Engineer: The target is a DUF1844 domain-containing protein from a Planctomycetaceae bacterium, possibly a single domain of it: MTDETQPTSSEGADEAEARRRDLENLPPPRFETLIQILSTQAVVALGMVPGPNGEVTREMPLARHFIDLLAILEEKTKGNRTPEENRNIDTALHELRIAFTHTSNQLKK

The starting binder is a nanobody: QVQLVETGGGLVQPGGSLRLSCTASGFISDFSIMTWYRQAPGKQRELVAVIFGDGNITNYTDSVRGRFTISRDNTKNMVYLQMNSLKPEDTAVYYCNVLGSKSWGQGTQVTVSS

Here is the predicted structure of the unmutated complex.
Amino acid sequence: MTDETQPTSSEGADEAEARRRDLENLPPPRFETLIQILSTQAVVALGMVPGPNGEVTREMPLARHFIDLLAILEEKTKGNRTPEENRNIDTALHELRIAFTHTSNQLKK
Amino acid sequence: QVQLVETGGGLVQPGGSLRLSCTASGFISDFSIMTWYRQAPGKQRELVAVIFGDGNITNYTDSVRGRFTISRDNTKNMVYLQMNSLKPEDTAVYYCNVLGSKSWGQGTQVTVSS
Repeated sequence: MTDETQPTSSEGADEAEARRRDLENLPPPRFETLIQILSTQAVVALGMVPGPNGEVTREMPLARHFIDLLAILEEKTKGNRTPEENRNIDTALHELRIAFTHTSNQLKK
Repeated sequence: QVQLVETGGGLVQPGGSLRLSCTASGFISDFSIMTWYRQAPGKQRELVAVIFGDGNITNYTDSVRGRFTISRDNTKNMVYLQMNSLKPEDTAVYYCNVLGSKSWGQGTQVTVSS
């Protein structure tokens, strides 16, 4: 039985329309997008920014896991990247490894 | 290593606004974790804001949340800090940096005083 205080059909339509707009705005399926997905997961796990639930948590083994996955992506794609793609994945790995070390050092203090 | 120069500080009354800019001498990647820190007299440098990616992933220290907005424009190698509803306790030298870097710029002084 639908409660009178339940979301109305207009509220459901607003959510469906918002979802449709999100799907129209998906990032392009490029090598950089793969890097961003893995990098974002690492940054979230480092506790620098909130995760999908809006909470900030720090899980250093999970951060390492995503960095290692990005390193596997780098290794498995050697020789099959544009110069820009080379720079992007090298920069991402470099920056994440520095961030990991920085965060680890902060936790030891 | 990228050199970062902070500008836009100044003297402002409580409740006022300032926009800080961070200009990079080299390329800033979307994959860099860019930060703003501040250091008030007699205090340690503290993290104020973080931005990652193309500008959609951000975080703030609690005392500035809702008042400050970090943003970036990678086509211009710029990082910004929009500071609204400024309070005297926001008085500090503000620094822009890449997370984990030990090289700091000169910073830009923000003074909030009536």

How does it sit?

Analyst: All structures and binding effects here come from prediction, not laboratory measurement. Numbering runs sequentially along each chain, with no antibody scheme.

The nanobody lies across a mostly helical surface. In CDR1, F31 nestles among target E32, I35, Q36, N88 and A92, while S29 meets target T91 and I33 meets target V43. Binder D30 is near target E32. In CDR2, F52 covers target S39, T40 and V43. Binder V50, I57 and N59 line the target's M48, V49 and P50 loop, with N59 hydrogen bonding to the M48 backbone. CDR3's L99 rests against target M48, A99 and H102.

Engineer: What does I57L+N59L do?

Analyst: The calculation strongly disfavors it and finds no reliable pose. Binder I57 lay against target T40 and V49, and N59 bonded to the loop backbone. A leucine side chain cannot make that hydrogen bond, which may matter, but the edits are not separated.

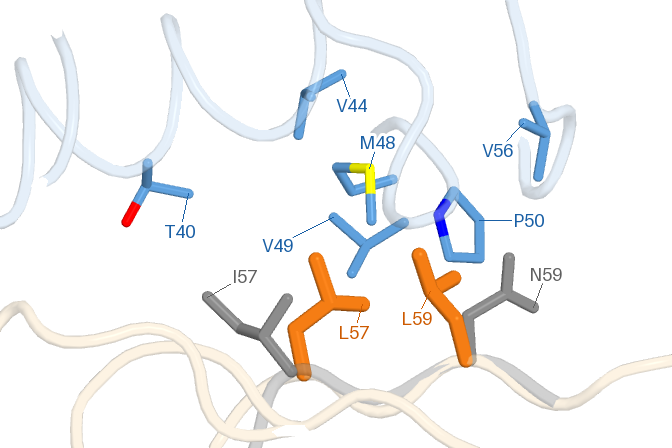
I57L+N59L overlaid on the earlier pose near target T40, M48, V49 and P50, with old side chains gray, new ones orange and target residues blue. Dashes in these pictures mark polar contacts in a single prediction; only those that persist from model to model count as bonds in the text.

Engineer: And F31I+F52Y?

Analyst: This is heavily disfavored, with no dependable placement. Isoleucine removes the broad ring that binder F31 sets between the target helices, and tyrosine adds a hydroxyl to the ring over target V43. Either could be responsible.

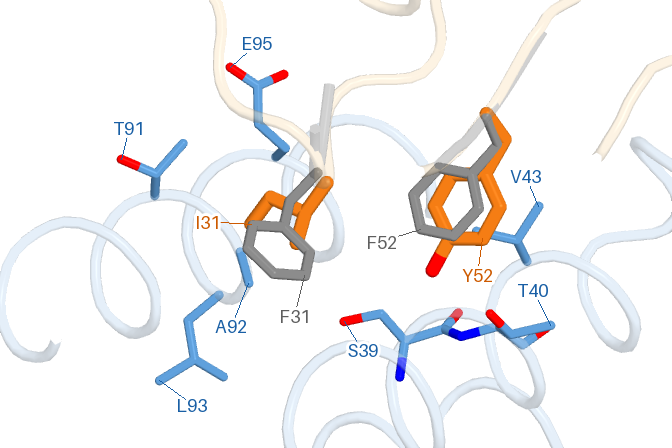
F31I+F52Y overlaid on the earlier pose near target S39, T40, V43 and A92.

Engineer: How does S29R+F52L fare?

Analyst: It is strongly disfavored, and the pose becomes uncertain. A long, charged side chain replaces the small serine by target T91, while leucine offers less flat surface to target S39, T40 and V43.

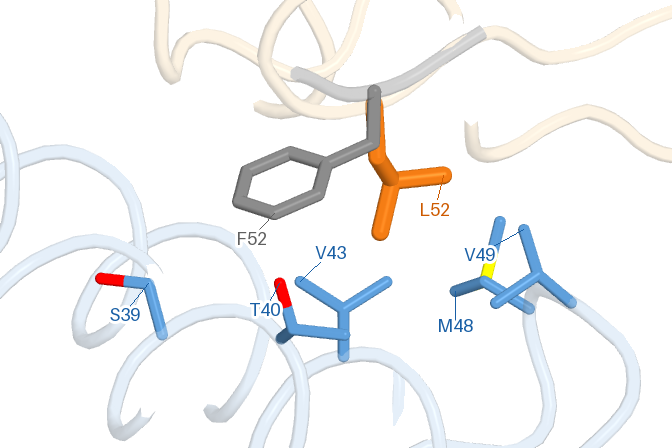
F52L overlaid on the earlier pose near target S39, T40 and V43.

Engineer: What about S29A alone?

Analyst: The calculation disfavors it by a wide margin, again without a trustworthy pose. Only a hydroxyl beside target T91 is removed, and that contact hardly explains so large an effect. The starting pose may be easily upset.

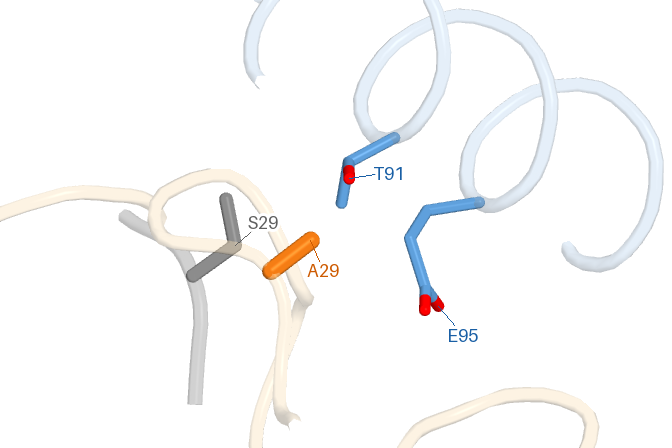
S29A overlaid on the earlier pose near target T91 and E95.

Engineer: What comes of F31V+T58L?

Analyst: The pair is sharply disfavored and has no convincing pose. Binder T58 only grazed target V49 and P50, whereas F31 spanned two helices. Shrinking that ring to valine is the likelier cause, though this is an inference.

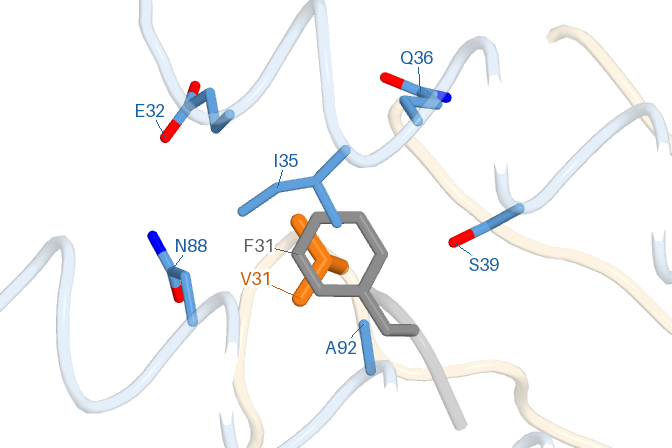
F31V near target E32, I35, Q36, N88 and A92.

Engineer: What does D30R do?

Analyst: It is favored by the calculation and becomes the running best. The aspartate placed a negative charge near target E32. Arginine removes that like-charge pairing and reaches target Q36 with a hydrogen bond, and both effects plausibly help.

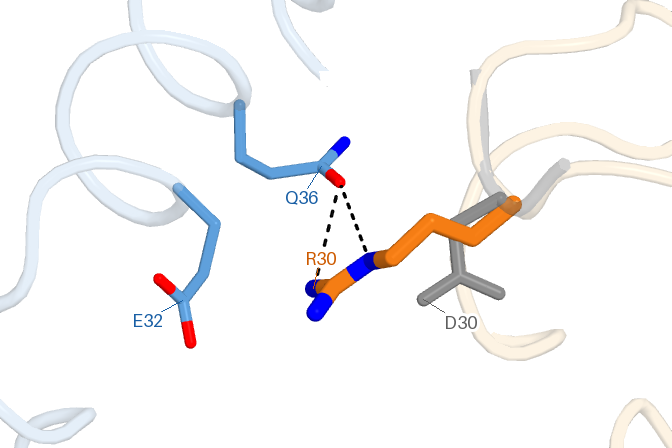
D30R near target E32 and Q36.

Engineer: With R30 in place, how about F52Y+N59F?

Analyst: That design is strongly disfavored, and no pose is credible. Binder position 52 gains a hydroxyl, while 59 trades the amide that bonds to target M48 for a bulky ring incapable of the same bond.

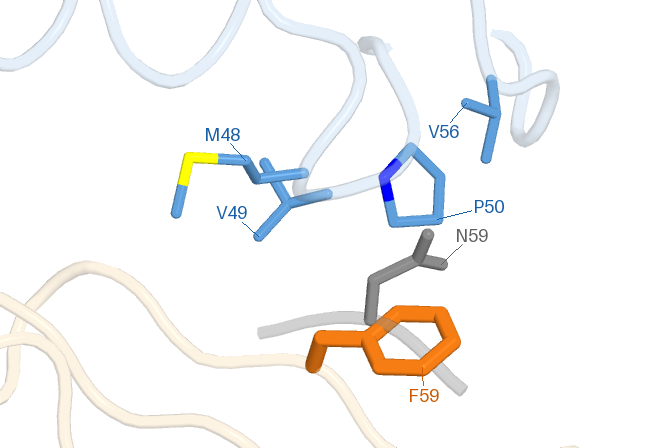
N59F near target M48, V49 and P50.

Engineer: And F52Y by itself?

Analyst: It is disfavored, though less severely. Tyrosine still covers target S39, T40 and V43, but binder I57 loses touch with target T40, so the hydroxyl may disturb the neighboring packing. Since a pose survives here, N59F appears to have added damage in the previous design.

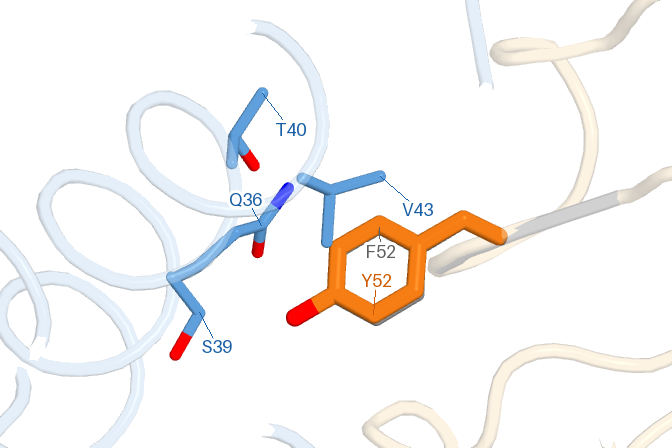
F52Y near target Q36, S39, T40 and V43.

Engineer: Where does S32L+I57Q land?

Analyst: Far below the running best: the calculation disfavors it and cannot place it reliably. Binder S32 hydrogen bonded to target E95, which leucine's side chain cannot do. Glutamine also brings a polar group to the hydrophobic contact with target V49.

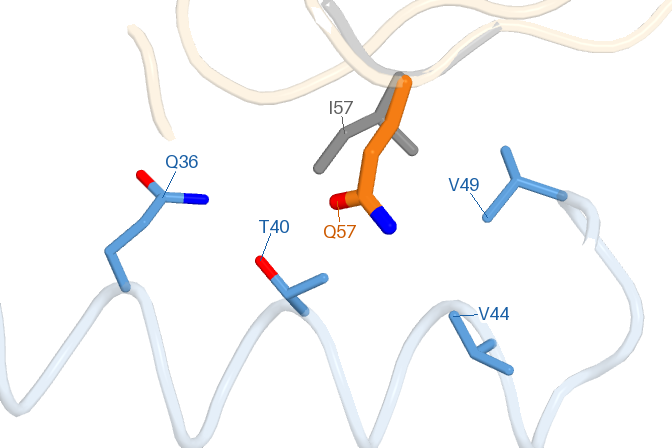
I57Q overlaid on the earlier pose near target T40, V44 and V49.

Engineer: What about G100D in CDR3?

Analyst: The edit is disfavored. The glycine only brushed target I98 and H102, and aspartate now leans on I98. Binder I33 gains target M48 and a backbone hydrogen bond to target E95 but loses target V43, while binder L99 leaves target H102. The new contacts apparently do not repay the lost ones.

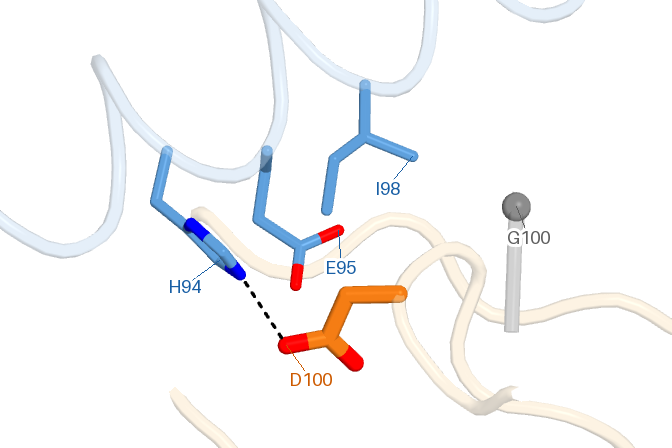
G100D near target H94, E95 and I98, with the old binder overlaid on the new pose.

Engineer: How does R30K+F52L do?

Analyst: The calculation weighs heavily against it, leaving the pose unresolved. Lysine keeps the positive charge but may not reproduce arginine's bond to target Q36. Leucine again removes the ring over target V43, a shared suspect with S29R+F52L.

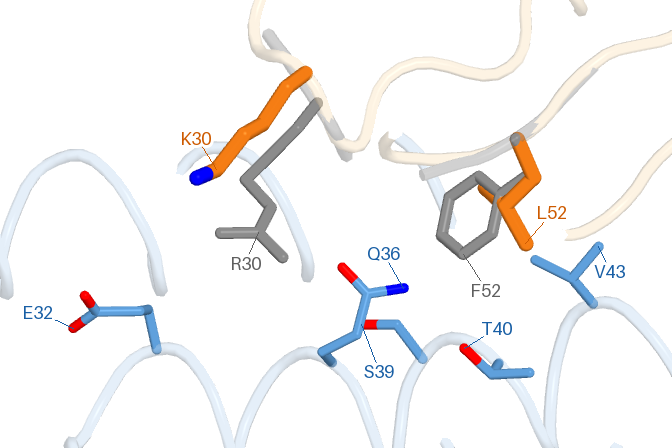
R30K+F52L overlaid on the earlier pose near target E32, Q36, S39, T40 and V43.

Engineer: And S32K+I57L?

Analyst: This pair is favored, and both edits join R30 in the running best. Binder K32 lies along target E95 and forms a salt bridge where serine made a hydrogen bond. Binder L57 keeps target V49 but not T40, and binder N59 slips off V49. The charge pair is the likelier gain, although it is not isolated. L57 is tolerated here, which points toward N59L as the trouble in I57L+N59L.

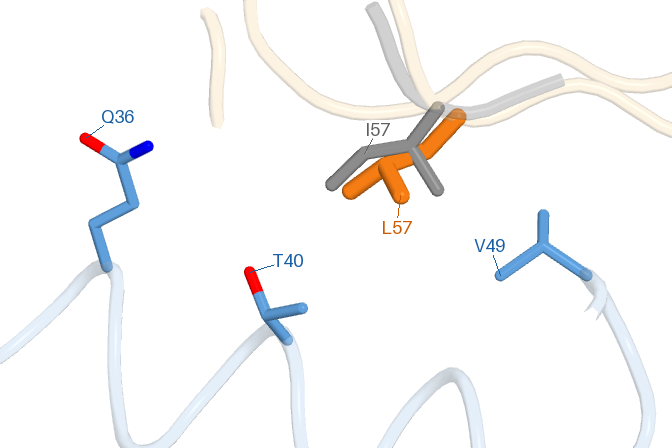
I57L near target Q36, T40 and V49.

Engineer: What happens with T58L+L99F?

Analyst: The calculation favors it, so it takes over as the running best. Binder L58 skims target V49 and P50 just as threonine did. F99 meets the same target M48, A99 and H102 as leucine, and binder I33 now reaches M48 too. The larger ring may fill this largely nonpolar patch better, but the two edits share the credit.

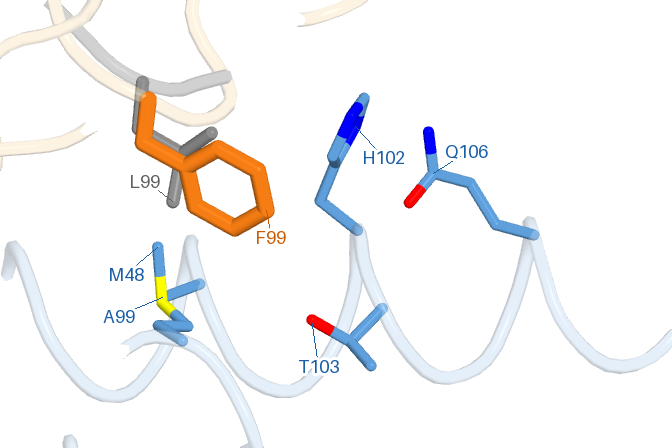
L99F near target M48, A99, H102, T103 and Q106.

Engineer: What does K32S+F99L do to that design?

Analyst: It is strongly disfavored. Serine still touches target E95 but without the salt bridge, and leucine keeps target M48 and A99 but misses H102. Binder I33 loses target V43, while S29 picks up target T91. This supports the value of K32 and F99 together without apportioning it.

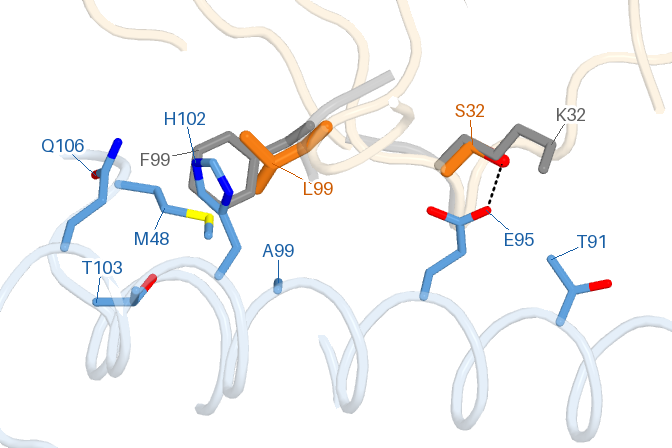
K32S+F99L near target M48, E95, A99 and H102.

Engineer: How about N59R+G100K?

Analyst: The calculation disfavors this by a large margin. Binder R59 bonds to the backbone of target G47 instead of M48 and lies against M48 and V49, but it brings positive charge near target R58. Binder K100 contacts target I98 and H102, while I33 loses target V43. Repulsion and shifted packing could both outweigh the added contact.

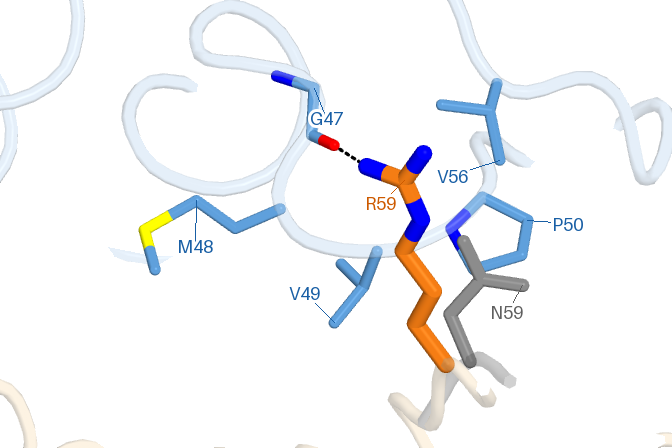
N59R near target G47, M48, V49 and P50.

Engineer: And L58Y+F99G?

Analyst: It is heavily disfavored. Binder Y58 stays as peripheral as leucine, but glycine gives up the ring's contacts with target M48, A99 and H102 and merely grazes E95 and I98. Binder K32 gains target T91, and I33 again loses target V43. The emptied space at binder 99 is the probable cause.

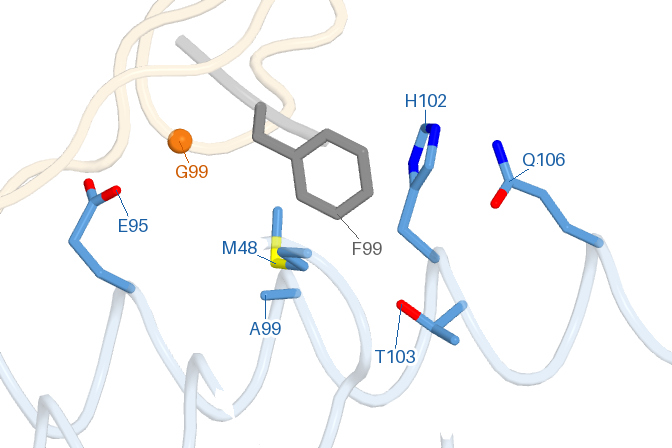
F99G near target M48, E95, A99 and H102.

Engineer: What is the result of L57I+F99L?

Analyst: The pair is disfavored by the calculation. Binder L57 touches both target T40 and V49 in the running best, and isoleucine does likewise. L99 retains the ring's partners. Binder N59 regains target V49, but I33 loses target M48. That fits a benefit from bulk at 99, though position 57 may contribute.

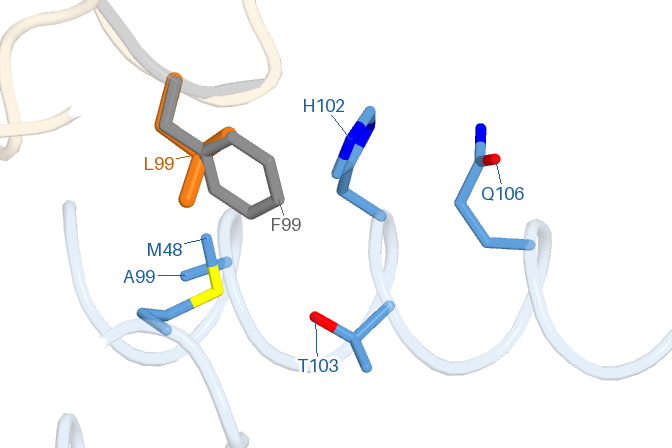
F99L near target M48, A99, H102, T103 and Q106.

Engineer: What about V50L+N59I?

Analyst: It is strongly disfavored, with no pose to rely on. Binder V50 is only lightly in touch with target M48 and V49 at this stage, and leucine might crowd them. Isoleucine at 59 forfeits the hydrogen bond to the M48 backbone, like the other nonpolar replacements there.

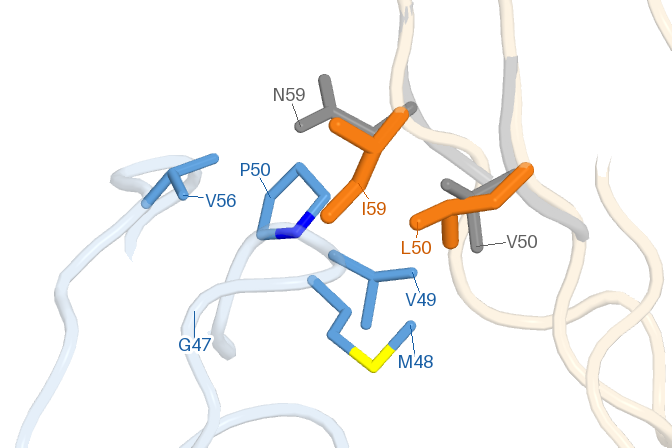
V50L+N59I overlaid on the earlier pose near target G47, M48, V49 and P50.

Engineer: How does R30H fare?

Analyst: The calculation strongly disfavors it. In the running best, binder R30 forms a salt bridge with target E32 as well as its bond to Q36. Histidine touches and hydrogen bonds to E32 but loses both the salt bridge and the Q36 bond, while binder N59 regains target V49. Being shorter and mostly neutral, histidine seems a poor stand-in.

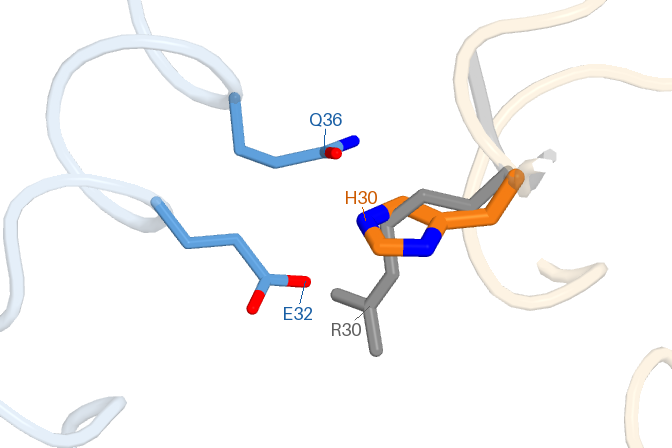
R30H near target E32 and Q36.

Engineer: Which design is best overall?

Analyst: The one carrying D30R+S32K+I57L+T58L+L99F. It is strongly favored over the start, and its predicted interface is confident.

Its sequence is: QVQLVETGGGLVQPGGSLRLSCTASGFISRFKIMTWYRQAPGKQRELVAVIFGDGNLLNYTDSVRGRFTISRDNTKNMVYLQMNSLKPEDTAVYYCNVFGSKSWGQGTQVTVSS

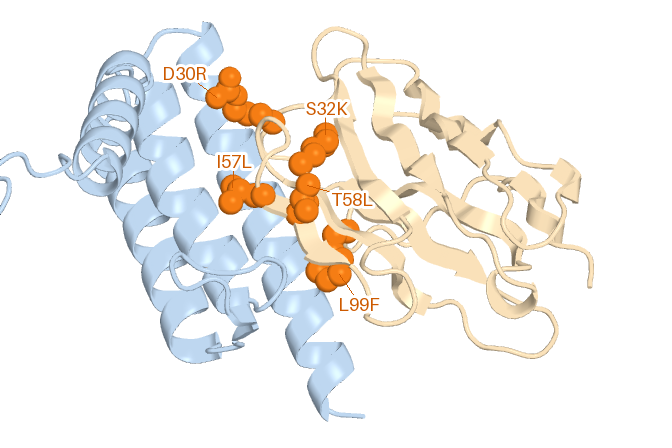
The whole final complex, with the target pale blue, the binder pale orange and side chains that differ from the start as orange spheres.

Engineer: What does this target want from a binder?

Analyst: The predictions favor positive side chains facing its acidic residues: arginine at binder 30 for target E32 and Q36, and lysine at 32 for target E95. Of these, only the arginine is shown to help on its own.

They also favor a hydrophobic, largely aromatic center. F31 sits by target I35 and A92, F52 over S39 and V43, and F99 against M48, A99 and H102. Binder I33 links target V43 and M48, and every design that loses its V43 contact is disfavored. At the target loop, the preference is for an aliphatic residue at binder 57 against V49 and for asparagine at 59 bonding to the M48 backbone, although 59 never changes alone. Position 58 makes little contact.

The single edits argue against aspartate or histidine at binder 30, tyrosine at 52, aspartate at 100 and, for unclear reasons, alanine at 29. The paired edits suggest, less firmly, avoiding smaller side chains at 31, 52 and 99, and either nonpolar residues or positive charge at 59.